Researcher: A tryptophan sits on a helix near an exposed strand edge in our target, a DUF1731 domain-containing protein from Hemiptera.

The target sequence is MGAPFDFLSDLVHKWEDASQLPGTGVRRVTVRSGVVLGRSGGMVKQLYLPFFLGMGGPVASGTQYMPWIHIRDMCELLLFAVENDHVTGVLNGVAPQVITNQEFTTAFARAMMRPAFIPLPEFVVNIMFGEERAKIMTQGQKVIPKRVLEYKFPYKYPDIISATRQVSTLFYKAPF

The starting minibinder is EELFKLLVFPGGFFQIDFDLLKKHPKKYEKAYEKWIEELKKSDDENIKMIGFAAEKALKRIKKKAKQ

Folding the sequences together gives this model.
């Protein structure tokens, strides 16, 4: 953990001391993010070159679930929560298509038009993304956006095929 | 005294407490603005985009408060 995490830990402590849950009727929206897929950041940025060179592959076994969301949908979900007063509580900020890491790998590789048969060992993923962030990619949680779907949020990239096609373009433009 | 969490992607949290913004608008608007500025300075473009989205969201919250 670096100095930024030490600062955040201290800030969270002060936050908890000052903000013990106020009471009933509080409107608080919390969005729990899955792996955010965007061409210029996060996992896609780190994996782009290996996949482009045909050296990509699944993380570990690839059988683990990978909760994910396209960056545009993540940003739009935040705006949706602000614009709709009835939205409250914890929302799973993930796309509705449940996938494994292998399914992500296959879709991304197909969009890049490259083979992807070289698995990334767990320790490499820990080095590339840090242990905390790598846990989402390696532990495999099946996450369904139940409340986001009940609110009828209009996903632009609900499926991994459309999402990986958008983030794999060489001449990337902002998705919103 | 800030009531939002700075856990950020992948697998982080984004949190807005509307009641605290209503009770202490100057304090918490400044806190959100400061957090937004930190996001917009990130080297990660995904985080920058989230920062711009959060900035737009805060503007809409301010607009609703005037109505």
């Amino acid at each position: 953990m670096g100095a930024p995490f030490d600062f955040l830990s201290d800030l969270v402590h002060k936050w908890e001391d000052a903000s013990q849950l106020p009471g009933t009727g509080v409107r608080r929206v919390t969005v729990r993010s899955g792996v955010v897929l965007g061409r210029s950041g996060g996992m896609v940025k780190q994996l782009y070159l290996p996949f482009f060179l045909g050296m990509g592959g699944p993380v570990a076994s690839g059988t683990q679930y990978m909760p994910w969301i396209h960056i545009r949908d993540m940003c739009e979900l935040l705006l949706f929560a602000v614009e709709n007063d009835h939205v409250t509580g914890v929302l799973n900020g993930v796309a509705p298509q449940v996938i494994t890491n292998q399914e992500f790998t296959t879709a991304f590789a197909r969009a890049m038009m490259r083979p992807a048969f070289i698995p990334l060992p767990e320790f490499v993923v820990n080095i590339m993304f840090g242990e905390e962030r790598a846990k989402i990619m390696t532990q495999g949680q099946k996450v369904i956006p139940k409340r986001v779907l009940e609110y009828k949020f209009p996903y632009k990239y609900p499926d991994i095929i459309s999402a990986t096609r958008q983030v794999s373009t060489l001449f990337y433009k902002a998705p919103f | 005294e800030e009531l939002f969490k700075l856990l950020v992607f992948p697998g982080g949290f984004f949190q807005i407490d509307f009641d605290l913004l209503k009770k202490h608008p100057k304090k918490y608007e400044k806190a959100y603005e400061k957090w937004i500025e930190e996001l917009k300075k990130s080297d990660d473009e995904n985080i920058k985009m989230i920062g711009f989205a959060a900035e737009k969201a805060l503007k809409r919250i301010k607009k609703k408060a005037k109505q």

How do they meet?

Modeller: The binder's strand, Gly12 to Asp17, pairs with the target's strand from Val29 to Ser33. The binder's last helix lies along target Ile71, Met74, Cys75, Leu79 and Val82. All structures and binding changes here are computed by a model, not measured. Each variant is compared with the parent sequence, the best design so far.

Researcher: What happens with leucine in place of Asn46, early in the binder's last helix?

Modeller: It is predicted to bind far more weakly. Asn46 hydrogen-bonds to the backbone of target Val36 and Gly41 and rests against Ile71. Leucine is similar in size but cannot make those bonds, which may be why the model finds no reliable placement for this variant.

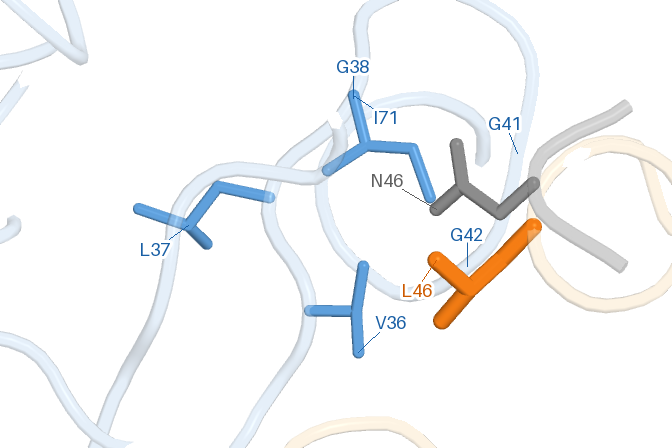
Leucine in place of Asn46, overlaid on the parent's pose near target Val36, Gly41 and Ile71, with the old side chain gray, the new one orange and target residues blue. Dashes in these pictures mark polar contacts in a single prediction; the description keeps to bonds found in a majority of the models.

Researcher: And aspartate in place of Ile47, with leucine in place of Ala65, both in that helix?

Modeller: The prediction is essentially unchanged, so the parent stays. Neither position consistently touches the target, before or after. The binder resettles, with its Phe9 replacing Pro10 against target Val35.

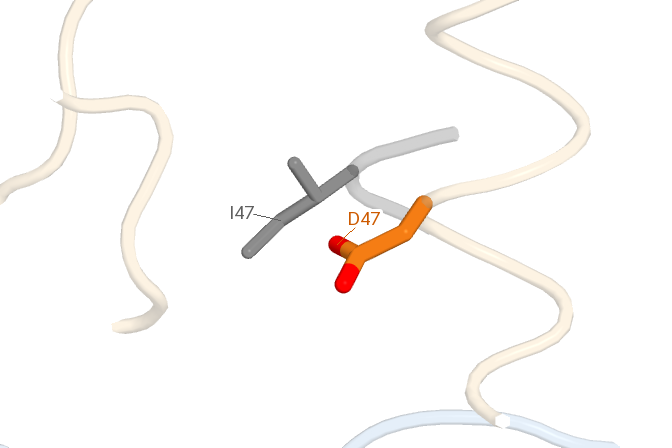
Aspartate in place of Ile47, with no target residue close enough to draw.

Researcher: What about leucine in place of Phe18, just past the binder's strand, and glutamine in place of Asn46?

Modeller: That variant comes out behind in the prediction. Leu18 still meets target Val29 and Val82 but loses phenylalanine's backbone hydrogen bond with Arg27. The longer Gln46 abandons target Val36 and Gly41 for Arg133, and binder Asp44 and Glu45 lose their hold nearby. Either change could be responsible.

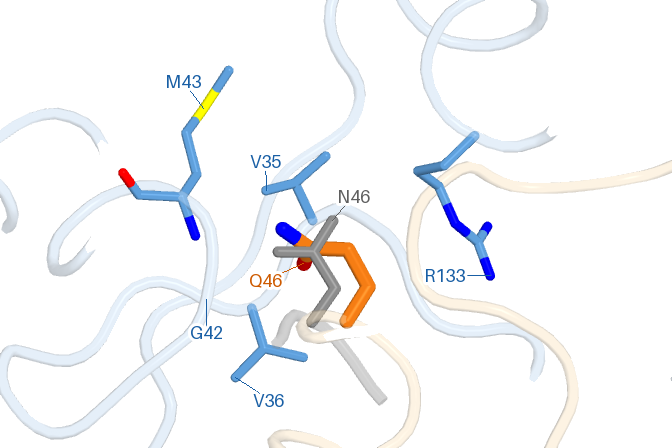
Glutamine in place of Asn46, shown in the new pose with target Val36, Gly42 and Arg133.

Researcher: Suppose the binder has aspartate in place of Glu1, at its tip, and aspartate in place of Ile47.

Modeller: The predicted effect is positive, and this becomes the parent sequence. The contacts don't explain it: neither position holds the target, and binder Asn46 even loses its bond to target Gly41. Neither change can be credited alone.

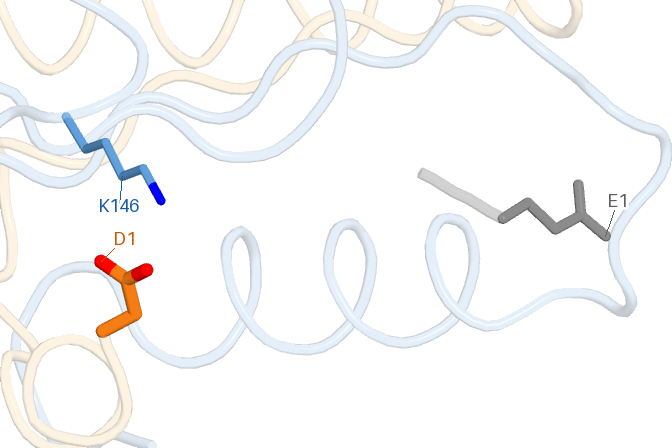
Aspartate in place of Glu1, shown in the new pose with target Lys146.

Researcher: How does tyrosine in place of Phe14 do, in the binder's strand?

Modeller: This variant is predicted to bind more weakly. The backbone pairing with target Val31 survives, but the ring leaves Leu78 for Ser33 and Met74. In this parent, the added hydroxyl may cost a useful hydrophobic contact.

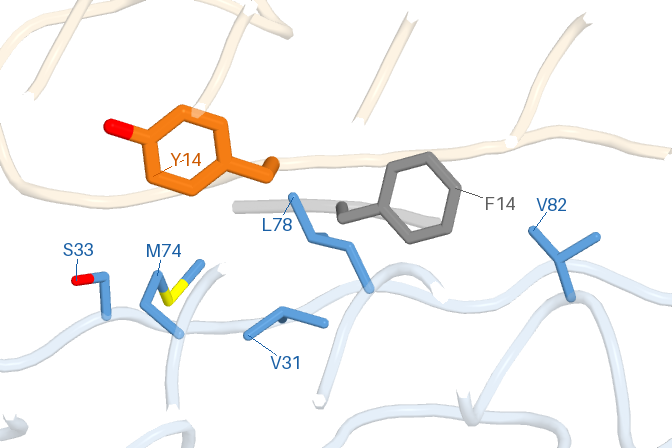
Tyrosine in place of Phe14, with target Val31, Ser33, Met74 and Leu78.

Researcher: And arginine in place of Lys27, in the binder's third helix?

Modeller: The predicted effect is negative. Both side chains are positively charged and neither engages the target. Binder Ile50 loses touch with target Met74, but the link to this change is unclear.

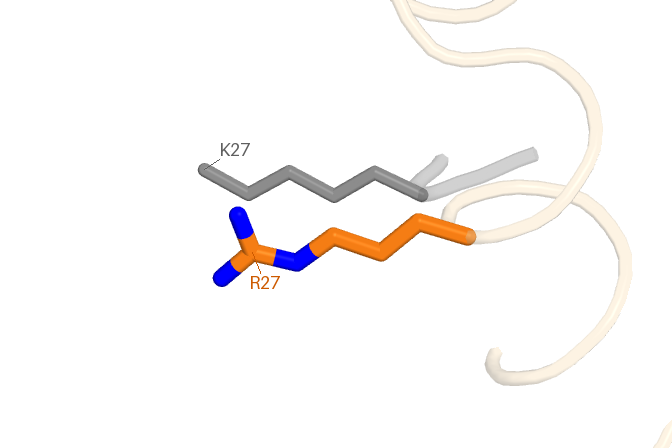
Arginine in place of Lys27, with no target residue within drawing range.

Researcher: What does histidine in place of Gln15 do to the binder's strand?

Modeller: It falls behind in the prediction. Gln15 hydrogen-bonds to target Ser19 and Thr30 and leans on Arg28. Histidine keeps the Thr30 bond and the Arg28 contact but drops Ser19, and the binder moves. Its rigid ring may fit this polar patch less comfortably.

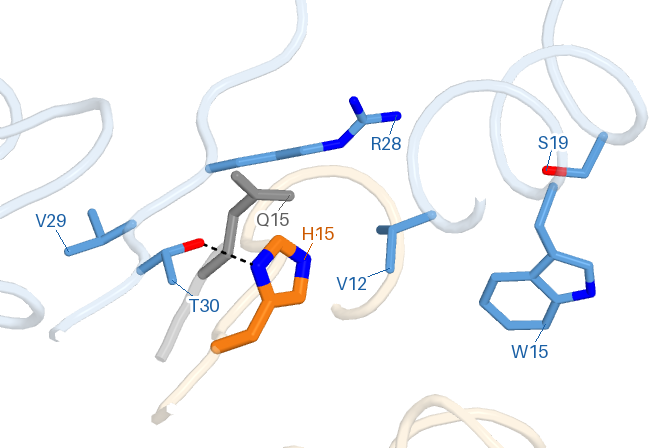
Histidine in place of Gln15, with target Ser19, Arg28 and Thr30.

Researcher: What about serine in place of the binder's Asn46?

Modeller: Predicted binding is much weaker. Serine only grazes target Gly42, giving up the Val36 hydrogen bond and the contacts with Gly41 and Ile71, and the binder repositions. Taken with leucine and glutamine, this suggests the spot needs both asparagine's amide and its particular reach.

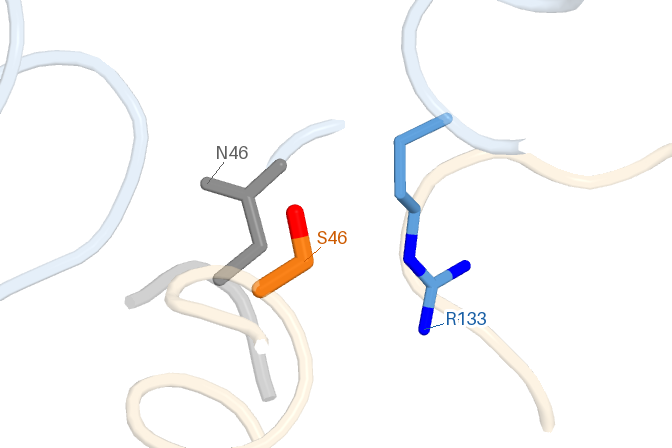
Serine in place of Asn46, shown in the new pose with target Arg133.

Researcher: Consider arginine in place of Phe13, in the binder's strand, with lysine in place of Asp19, in its second helix.

Modeller: Together they have a negative predicted effect. Arg13 still touches target Thr30 but brings its positive charge close to Arg32. Lys19 stays against target Val26, as aspartate does. Repulsion on this arginine-rich face is plausible, though the changes aren't separated.

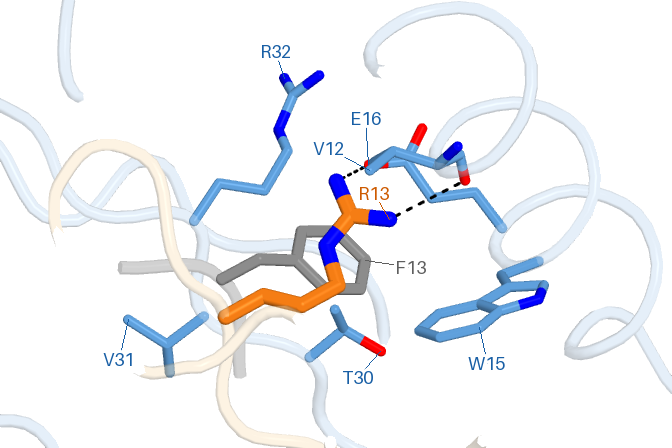
Arginine in place of Phe13, with target Thr30, Val31 and Arg32.

Researcher: And threonine in place of Gln15, with leucine in place of Ala54 in the binder's last helix?

Modeller: This variant is predicted to bind more tightly and becomes the parent sequence. Threonine, whose branched side chain suits strands, keeps the hydrogen bond to target Thr30 while losing Ser19, so that loss alone probably doesn't explain histidine's result. Leu54 reaches target Leu78, adding hydrophobic contact that alanine lacks. As the binder adjusts, its Val8 meets target Gln141 and its Phe9 meets Arg32 and Asn92. The credit could belong to either change or both.

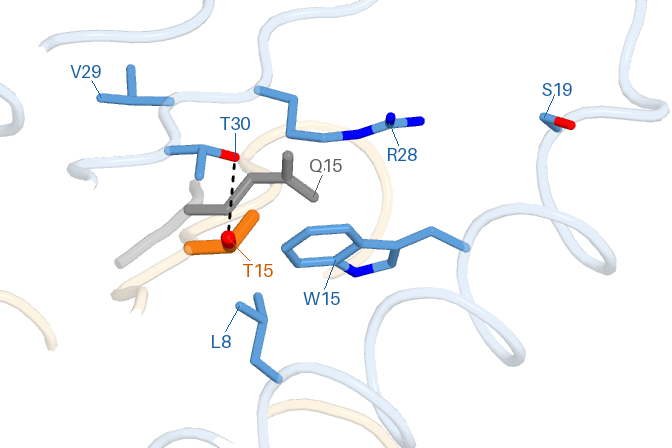
Threonine in place of Gln15, with target Ser19, Arg28 and Thr30.

Researcher: How does serine in place of the binder's Asp19 fare?

Modeller: It comes out behind in the prediction. Serine preserves the hydrogen bond to the backbone of target Arg27 but no longer rests on Val26. The binder also slips, losing contacts from Leu7, Val8 and Phe9. Aspartate's size or its charge near the target's arginines may matter.

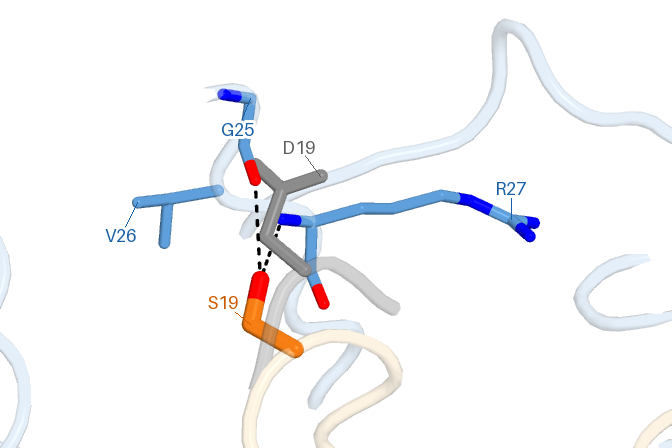
Serine in place of Asp19, with target Gly25, Val26 and Arg27.

Researcher: What about phenylalanine in place of Asp17, ending the binder's strand, and leucine in place of Trp35, in its third helix?

Modeller: The predicted effect is strongly negative. Asp17 forms a salt bridge with target Arg28 and touches Trp15; phenylalanine lies against Arg28 and Ser19 with no charge to offer. Trp35 only brushes target Pro4, a contact leucine lacks, but its bulk might support the binder's own fold. The binder shifts, and either change could contribute.

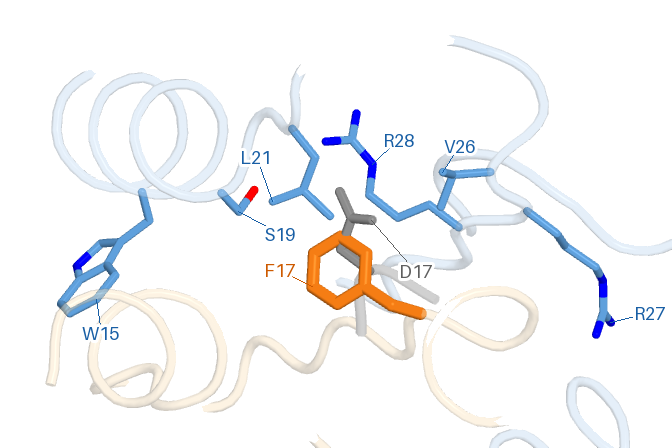
Phenylalanine in place of Asp17, with target Trp15, Ser19 and Arg28.

Researcher: And alanine in place of Glu45, at the start of the binder's last helix?

Modeller: Weaker binding is predicted. Both residues touch target Ser40, so the local contacts explain little. Farther away, binder Leu7 loses target Ile136, and binder Gly11 loses its backbone bond with target Gly34.

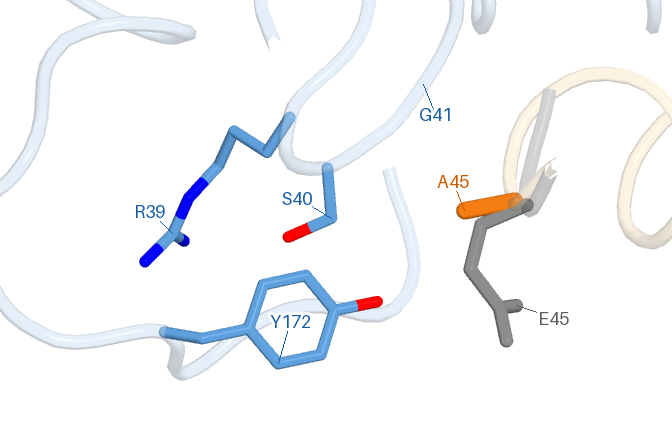
Alanine in place of Glu45, with target Arg39, Ser40 and Gly41.

Researcher: Suppose we put glutamine in place of Phe18, and phenylalanine in place of Lys34 in the binder's third helix.

Modeller: That pair lands far behind in the prediction. Phe18 fits against target Arg27, Val29 and Val82, whereas glutamine merely skims Arg27, without the backbone bond, and the binder moves. Position 34 stays clear of the target either way. Losing a hydrophobic anchor is the likelier cause, although that change isn't isolated.

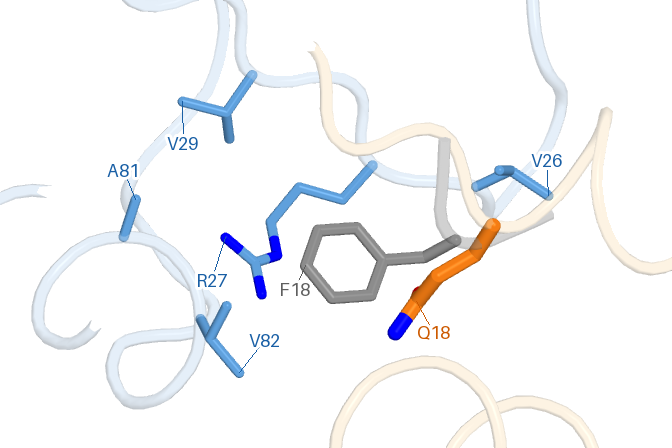
Glutamine in place of Phe18, with target Arg27, Val29 and Val82.

Researcher: What does tyrosine in place of Phe14 do in the current parent sequence?

Modeller: Here it comes out ahead in the prediction and is carried forward. As before, tyrosine pairs with target Val31, touches Met74 and gives up Leu78. Now, however, binder Leu54 also covers Leu78, which may make that loss affordable. The contacts don't show where the gain comes from, but the same change has opposite predicted effects in different parents.

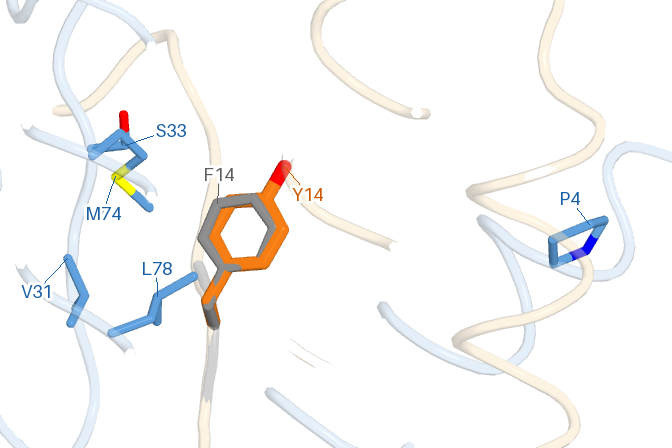
Tyrosine in place of Phe14, with target Val31, Met74 and Leu78.

Researcher: And glutamate in place of Met49, with glutamate in place of Lys59, both in the binder's last helix?

Modeller: Predicted binding stays about level, and the parent is kept. Glu49 retains methionine's contact with target Ile71 but loses Phe176. Position 59 has no lasting contact with either side chain.

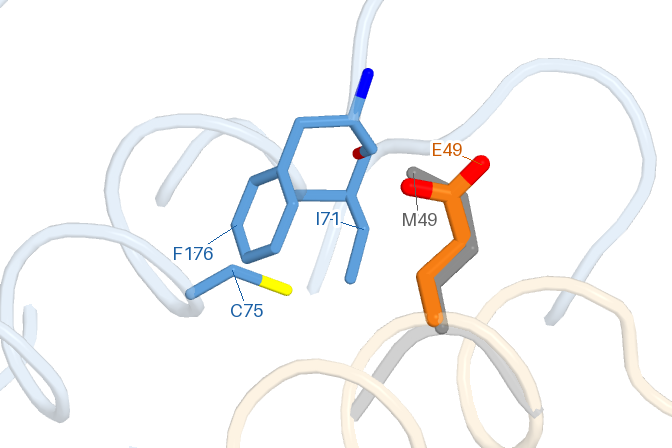
Glutamate in place of Met49, with target Ile71, Cys75 and Phe176.

Researcher: What about glutamate in place of Met49 alone?

Modeller: Again the predicted effect is neutral, so the parent stands. Glu49 touches target Ile71 and this time forms a salt bridge with Arg72. That may just offset the lost contacts, between position 49 and target Phe176 and between binder Leu20 and target Trp15.

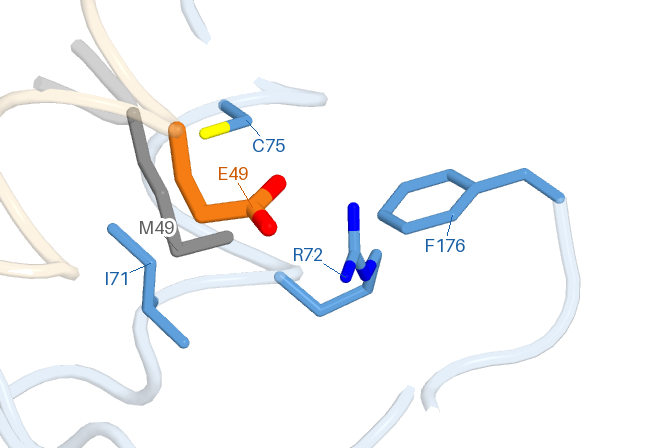
Glutamate in place of Met49, with target Ile71, Arg72 and Phe176.

Researcher: Which design is best overall?

Modeller: The one carrying Asp1, Tyr14, Thr15, Asp47 and Leu54. It is predicted to bind far more tightly than the start, with a confidently modelled interface.

Its sequence is DELFKLLVFPGGFYTIDFDLLKKHPKKYEKAYEKWIEELKKSDDENDKMIGFALEKALKRIKKKAKQ

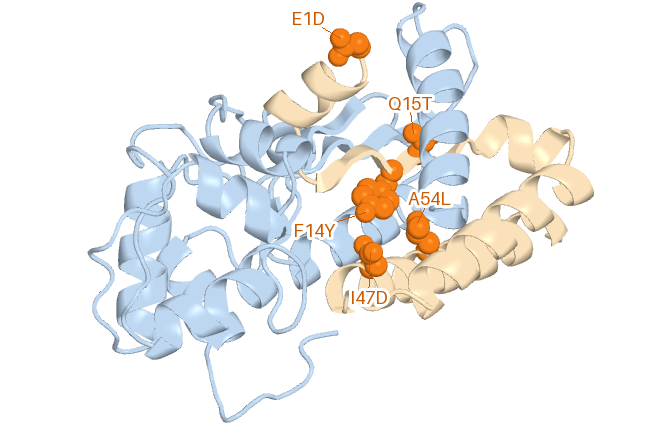
The final complex, with the target pale blue, the binder pale orange and side chains that differ from the start as orange spheres.

Researcher: So what does this target want from a binder?

Modeller: The predictions favor a strand paired with target Val29, Val31 and Ser33, beside a helix covering the hydrophobic patch from Ile71 to Val82. On the binder, they favor Asn46 bonding to the backbone of target Val36, and Phe18 against target Val29 and Val82. Position 14 suits an aromatic ring, with tyrosine preferred in the design that has Thr15 near target Thr30 and Leu54 over target Leu78. Binder Asp17 and Asp19 suit the area around target Arg27 and Arg28, and Glu45 is preferred to alanine. Position 49 accepts methionine or glutamate.

They disfavor replacing the binder's Asn46, putting histidine at 15 or shrinking Asp19 to serine. Less certainly, because the changes come in pairs, they argue against a polar residue at 18, an aromatic one at 17 and positive charge facing the target's arginines.